# Side-chain swaps in a nanobody against a STAS domain protein

The binder covers a mixed surface on its target, a STAS domain-containing protein from Flavobacteriaceae. Strands bearing mostly hydrophobic side chains form the middle of the site, bordered by helical residues, short loops and the C-terminal tail.

Target sequence: MALQISECRGVFSVHGSLHSGNAAILRQHLSAYFVPQKPIILNLGRVKSIDRQASLVLSQLHAFALRKNILLSIIGKENQEILPVMQASKTSYILSNDHF

Starting nanobody: QVQLVESGGGLVQAGGSLRLSCAASGFTVSTHPVGWYRQAPGKQRELVAAIFSSGYPGYADFVKGRFTISRGNAKNTVYLQMNSLSVEDTAVYYCATHSLDRGLTAARQYWGQGTQVTVSS

Here is the predicted structure of the unmutated complex.
Amino acid sequence: MALQISECRGVFSVHGSLHSGNAAILRQHLSAYFVPQKPIILNLGRVKSIDRQASLVLSQLHAFALRKNILLSIIGKENQEILPVMQASKTSYILSNDHF
Amino acid sequence: QVQLVESGGGLVQAGGSLRLSCAASGFTVSTHPVGWYRQAPGKQRELVAAIFSSGYPGYADFVKGRFTISRGNAKNTVYLQMNSLSVEDTAVYYCATHSLDRGLTAARQYWGQGTQVTVSS
Repeated sequence: MALQISECRGVFSVHGSLHSGNAAILRQHLSAYFVPQKPIILNLGRVKSIDRQASLVLSQLHAFALRKNILLSIIGKENQEILPVMQASKTSYILSNDHF
Repeated sequence: QVQLVESGGGLVQAGGSLRLSCAASGFTVSTHPVGWYRQAPGKQRELVAAIFSSGYPGYADFVKGRFTISRGNAKNTVYLQMNSLSVEDTAVYYCATHSLDRGLTAARQYWGQGTQVTVSS
């Protein structure tokens, strides 16, 4: 099925496929939760696929959060379903490890 | 156990420089974002700079090119080079990181104890 987003205290977990048709929904949803002094985690570890356009939307969101003094951490560096696409689009620099 | 220890703070005259260090243990600084924050008396803690696992840095607008964040992977340490300091930079400076807990259901933040920076005119 399509994109599912759940949230608990600043951790947004994404399931399904992330593509150009739904990436703006994710961006709009997260932006409403930008609160200074608190980090936000976007967990892409369960995403089944990403397309090139969605990866660019993520990089734009990452840059926007920095301009707003929000530390947005994007988890998914070990998700093999998304990493190759993000490497090819040169957006993988925004990813961090899933946990310690 | 995750631990962050700041050092390098002190008293400096306006226009001067300081280099802060954040020594990390219990995780590798190249695998998670590390941020420097500051808190002046009576104010809320605010992000100063962050370095992401890729090495990409980000800075708050008030930094205006005066500070540089970097890391030394061999020493597992994140640095904040602060130049052209002014009285408004006086604050306790903290480094912090965060990660998902093992259940992947909630974030945990980890903070150092802080290091005092005092800029005199």

All structures and binding changes come from a model's assessment of each interface and are computed, not measured. Numbering runs sequentially along each chain rather than by an antibody scheme, and residues are the binder's unless assigned to the target. Each mutant is made from and compared with the working design, the best one so far.

## 1. S99->N

After S99->N, the binder is predicted to bind far more loosely. S99 in CDR3 rests against target F100, whereas the mutant cannot be placed reliably. The amide may suit this largely hydrophobic neighbourhood poorly.

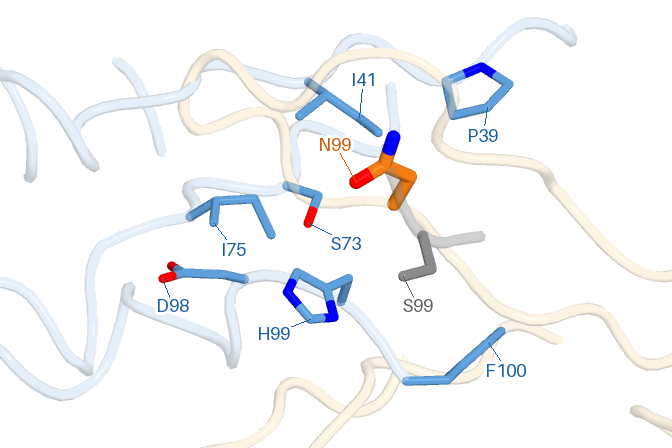
S99->N overlaid on the earlier pose near target I41, D98 and F100, with the old side chain gray, the new orange and target residues blue. These views use one predicted model apiece and draw its polar contacts as dashes; the text follows the consensus of the predictions, so the two can differ.

## 2. F27->M/A106->W

For F27->M/A106->W, predicted binding is about unchanged, and the swaps are not kept. Position 27 in CDR1 loses its contact with target F100, while W106 in CDR3 packs against target R9, which alanine only grazed. The effects may cancel, or both may be small.

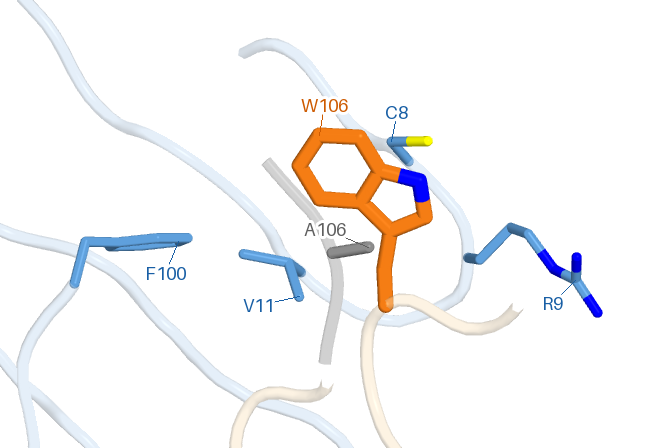
A106->W beside target R9 and V11.

## 3. S54->Y/A106->F

Given S54->Y/A106->F, the binder is expected to bind worse. S54 in CDR2 lies against target Y93 and hydrogen-bonds to its backbone, a close fit that a ring might disrupt. The mutant has no dependable pose, however, and neither swap is isolated.

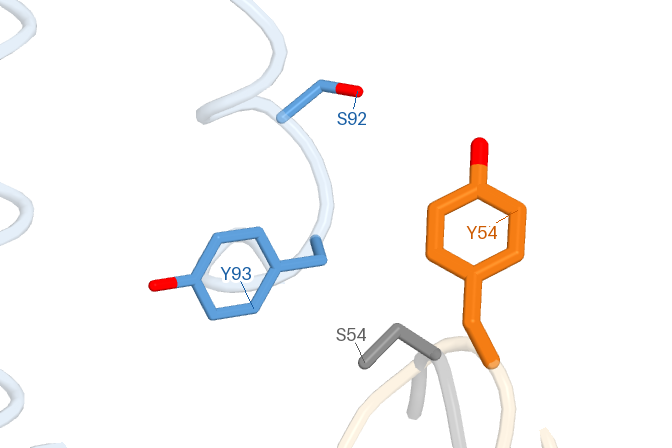
S54->Y overlaid on the earlier pose near target S92 and Y93.

## 4. F52->Y

After F52->Y, the binder is predicted to bind much more tightly, and this becomes the working design. Both rings at this CDR2 position contact target H62, L66 and L71. In CDR1, S30 and T31 gain backbone hydrogen bonds to target S96, N97 and D98, while V2, F27 and H32 leave target F100. The added hydroxyl has no evident target partner, so its benefit may be indirect.

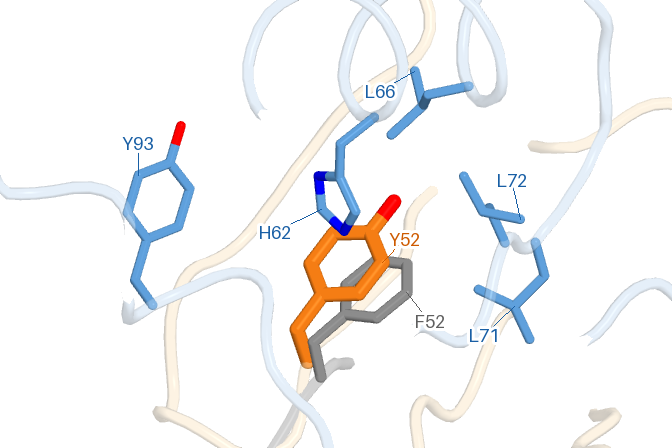
F52->Y among target H62, L66 and L71.

## 5. R102->E/T105->P

The prediction for R102->E/T105->P is greatly weakened binding. In CDR3, R102 forms a salt bridge with target D98, and T105 touches target C8 and F100. No reliable pose remains after the swaps. Glutamate plausibly repels the aspartate and proline may distort the loop, but their effects cannot be separated.

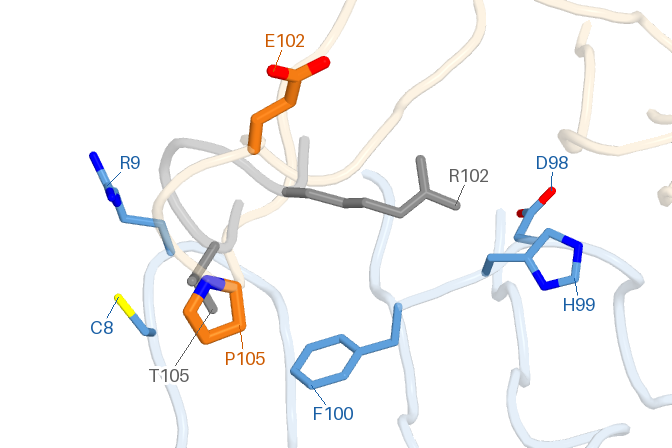
R102->E/T105->P near target C8, D98 and F100.

## 6. P33->L/Y52->N

With P33->L/Y52->N, the binder is expected to bind far worse. P33 in CDR1 sits against target L71 and S73, whereas leucine only brushes the surface. N52 hydrogen-bonds to target H62 and the backbone of target Y93 but gives up target L66 and L71. The new polar bonds apparently fail to replace the hydrophobic packing lost at the two positions.

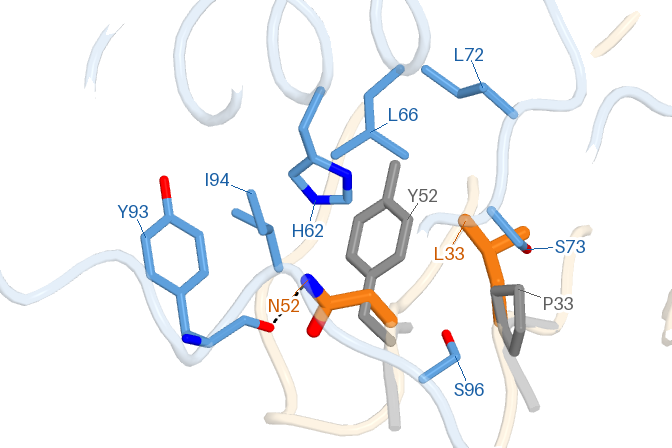
P33->L/Y52->N near target H62, L66, S73 and Y93.

## 7. G58->A

After G58->A, modelled binding is much looser. G58 in CDR2 scarcely reaches target L66. Alanine packs against it, but S30 and T31 lose hydrogen bonds to the target's tail. Even a methyl group may crowd this spot, or the backbone may need glycine's flexibility.

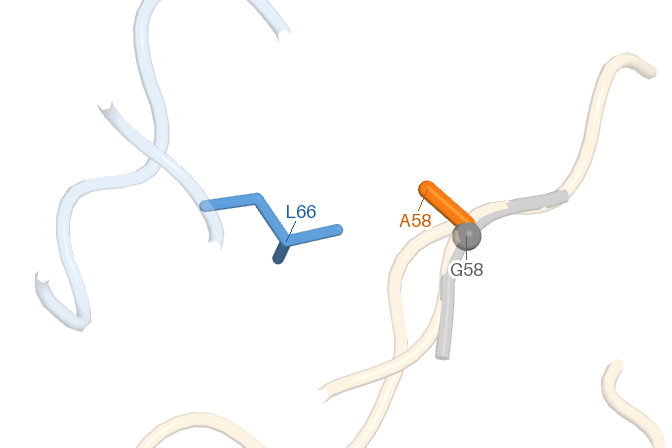
G58->A beside target L66.

## 8. H32->Y/Y52->F

For H32->Y/Y52->F, computed binding is sharply weakened. Y32 in CDR1 keeps histidine's hydrogen bond to target D98 and adds contact with target S73, while F52 holds target H62 but loses target L66 and L71. Because Y52->F reverses an earlier large gain, it is a plausible cause, and the effect of Y32 alone is unknown.

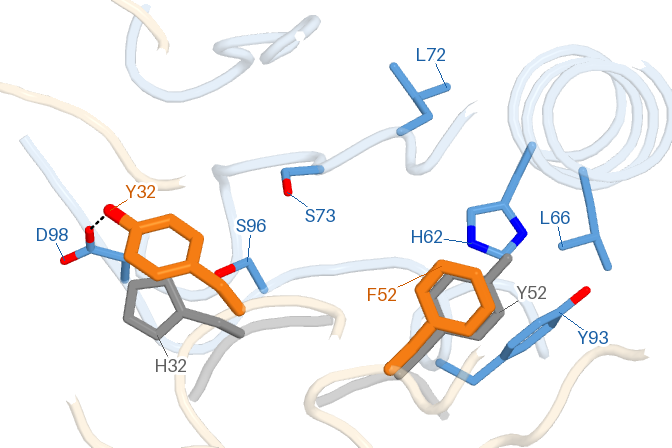
H32->Y/Y52->F near target H62, S73 and D98.

## 9. G58->N

If the binder receives G58->N, it is predicted to bind far worse. Like alanine, asparagine makes fuller contact with target L66, while S30 and T31 lose hydrogen bonds to target N97 and D98. Similar results from a polar and a nonpolar residue suggest that the difficulty is having a side chain here at all.

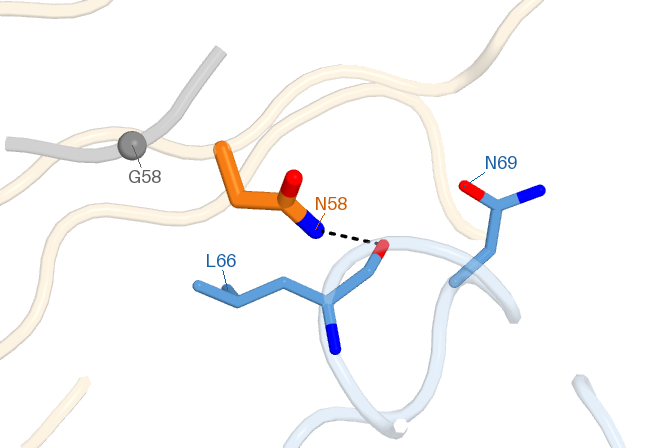
G58->N beside target L66 and N69.

## 10. A107->L

After A107->L, the binder is expected to bind about as before, and alanine stays. In CDR3, leucine retains target G10, P39 and I41 and adds target I40, but the backbone hydrogen bond to target R9 disappears. Extra packing may offset that loss. S30 and T31 also lose bonds to the target's tail, so that change alone need not signal weaker predicted binding.

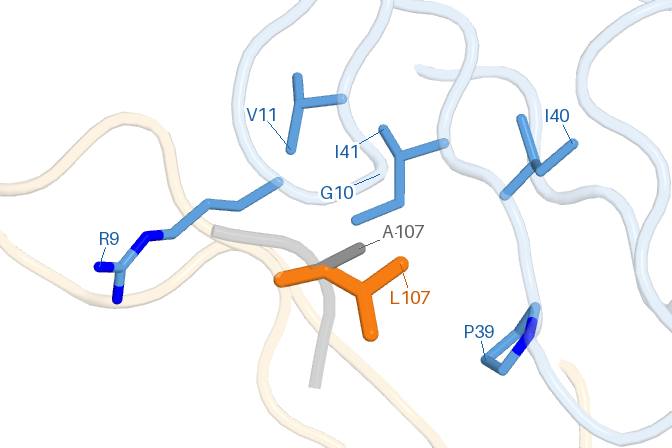
A107->L among target R9, P39, I40 and I41.

## 11. Q109->M

The prediction for Q109->M is a large drop in binding. Both side chains lie against target P39 from the end of CDR3, and the shifts elsewhere match those in the neutral A107->L mutant. The contacts do not explain this result.

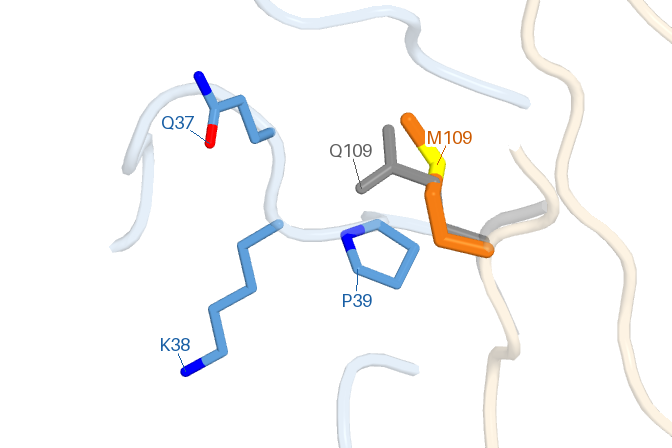
Q109->M beside target Q37, K38 and P39.

## 12. H98->M/R108->L

Given H98->M/R108->L, the binder is expected to bind far better, and both CDR3 swaps join Y52 in the working design. H98 contacts target P39 and L71 and hydrogen-bonds to the latter's backbone. M98 instead lies across target P39, I41 and S73, while framework Y37 gains packing with target L71 and hydrogen bonds to the backbone of target N69 and L71.

Flexible, nonpolar methionine may fit the strands better and make room for Y37. Position 108 only skims target P39 in either form, but neither swap is tested alone, so the credit belongs to the pair.

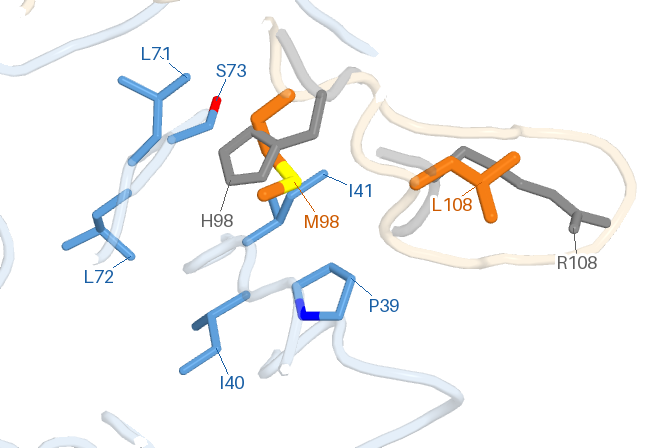
H98->M/R108->L near target P39, I41, L71 and S73.

## 13. S53->N/T105->M

After S53->N/T105->M, computed binding is much looser. N53 in CDR2 trades serine's hydrogen bonds with target N97 for one with target S96. M105 keeps target F100 but loses threonine's contacts with target C8 and V11. Either larger side chain may fit less well than the compact original.

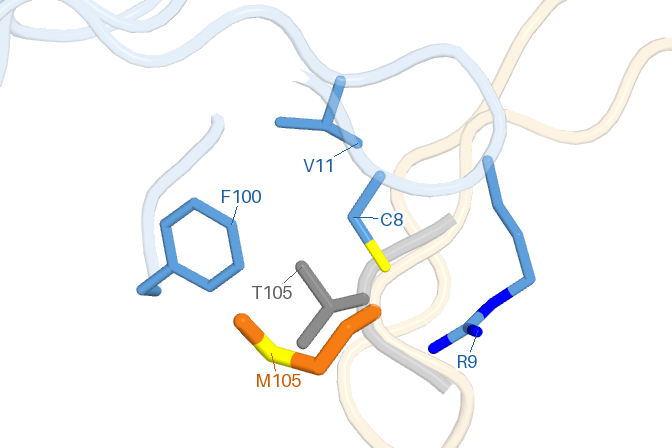
T105->M near target C8, V11 and F100.

## 14. A50->V

For A50->V, modelled binding is greatly weakened. A50 in CDR2 lightly touches target L66 and L71. Valine packs against target L71, as M98 now does, while Y37 loses its packing there. The branched side chain may disturb an already well-filled region.

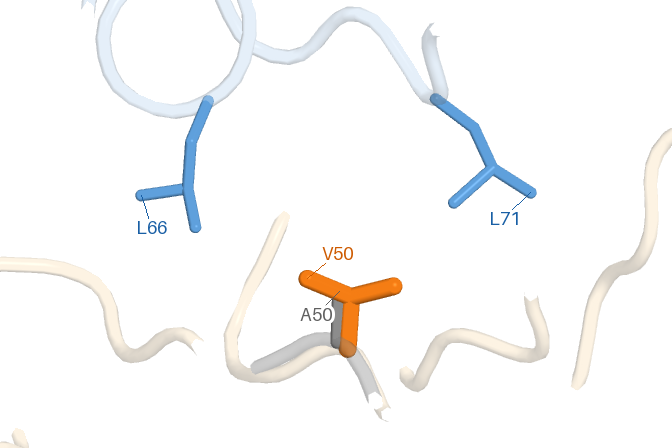
A50->V beside target L66 and L71.

## 15. L100->Y

With L100->Y, the binder is expected to bind far worse. L100 in CDR3 bridges target I41 on a strand and target H99 and F100 in the tail. Tyrosine instead contacts target V11, I75 and D98, and S30 and T31 lose hydrogen bonds to the tail. The larger ring probably cannot fill the same space as leucine.

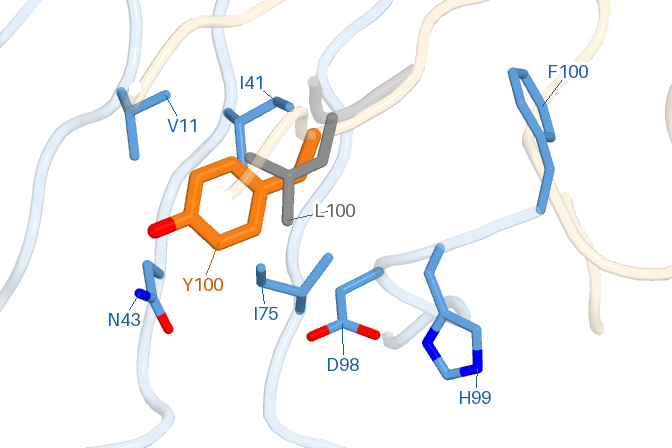
L100->Y among target V11, I41, I75, D98 and F100.

## 16. A50->M/S99->M

After A50->M/S99->M, the binder is predicted to bind more loosely. M50 packs against target L66 and L71, and Y52 gains contacts, but S53 loses a hydrogen bond to target N97. M99, like serine in the working design, hardly meets target I41 and D98. The added contacts bring no net benefit, and the cause of the decline is unclear.

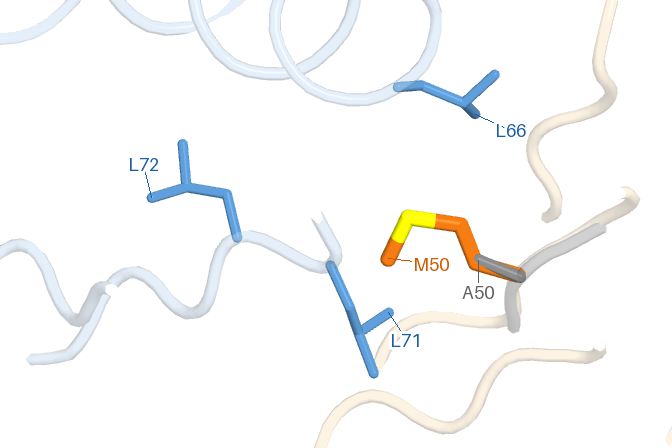
A50->M near target L66, L71 and L72.

## 17. Y52->I

The prediction for Y52->I is much weaker binding. Isoleucine keeps tyrosine's contact with target H62 and adds target Y93, but Y37 loses its hydrogen bonds to the backbone of target N69 and L71. This again suggests that tyrosine helps seat other parts of the interface.

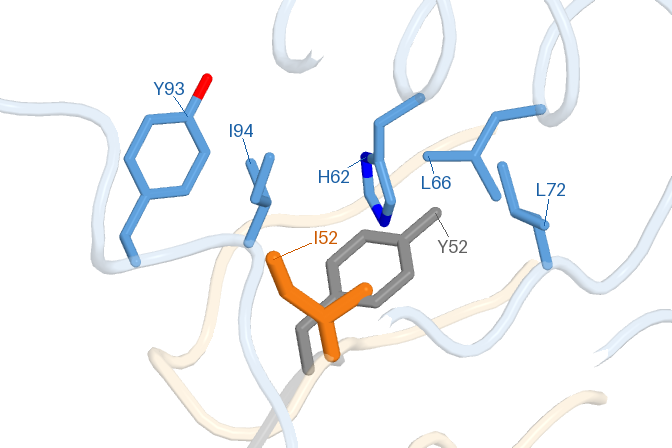
Y52->I near target H62, L66 and Y93.

## 18. S99->D

If the binder is given S99->D, it is expected to bind far worse. S99 makes only glancing contact with target I41 and D98, yet the mutant finds no dependable pose. Repulsion from target D98 may contribute, but neutral asparagine behaves similarly, so the shape and polarity they share may matter more than charge.

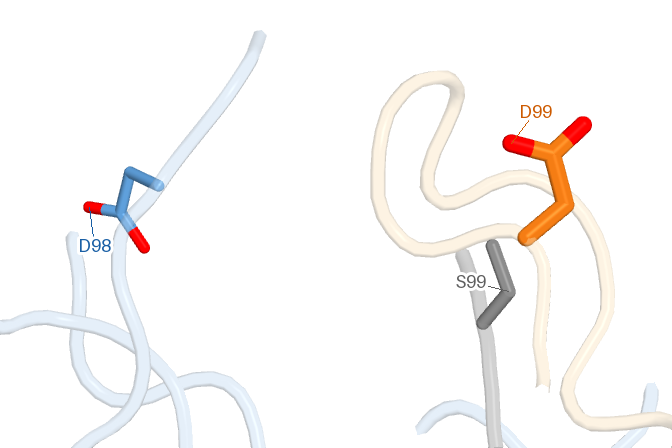
S99->D beside target D98.

## 19. R102->A/A106->M

After R102->A/A106->M, predicted binding is far looser. Alanine loses arginine's salt bridge with target D98, its hydrogen bond to the backbone of target H99 and its packing against target H99 and F100. Position 106 contacts target R9 either way, making the missing arginine the likelier, though unproven, cause.

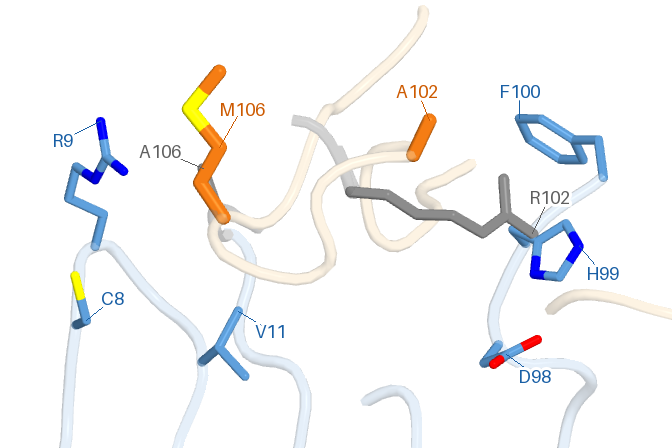
R102->A/A106->M near target R9, D98, H99 and F100.

## The final design and what the target favors

The best design carries F52->Y/H98->M/R108->L. It is predicted to bind far better than the starting nanobody, and its interface is modelled with confidence.

Final sequence: QVQLVESGGGLVQAGGSLRLSCAASGFTVSTHPVGWYRQAPGKQRELVAAIYSSGYPGYADFVKGRFTISRGNAKNTVYLQMNSLSVEDTAVYYCATMSLDRGLTAALQYWGQGTQVTVSS

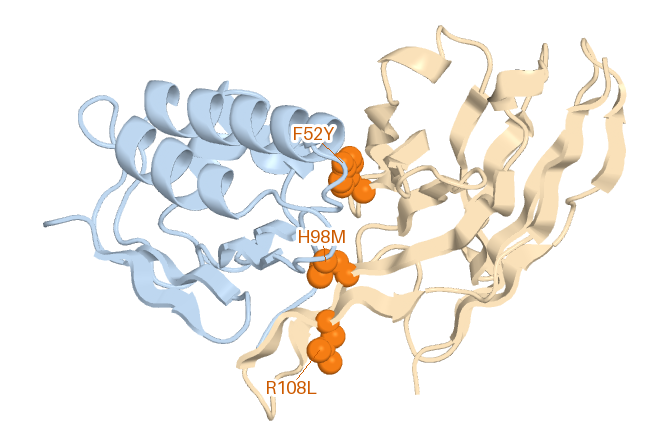
The final complex, with the target pale blue, the binder pale orange and the side chains from F52->Y/H98->M/R108->L as orange spheres.

Over the target's strands and neighbouring P39, the predictions favor nonpolar, non-aromatic side chains: methionine at 98 (tested together with L108), leucine at 100, and alanine or leucine at 107. Beside target H62 they favor tyrosine at 52, with framework Y37 bonding to the nearby target loop. The target's tail calls for polar partners, namely the CDR1 backbone, H32, S53 and an arginine at 102 to pair with target D98.

The predictions also favor keeping G58, A50 and S99 small and retaining Q109. Support for P33, S53, S54, R102 and T105 is less direct because it comes from paired swaps. Changes to avoid include asparagine or aspartate at 99, tyrosine at 100, replacement of Y52, and added bulk at 50 or 58, where more contact with target L66 or L71 accompanies weaker predicted binding.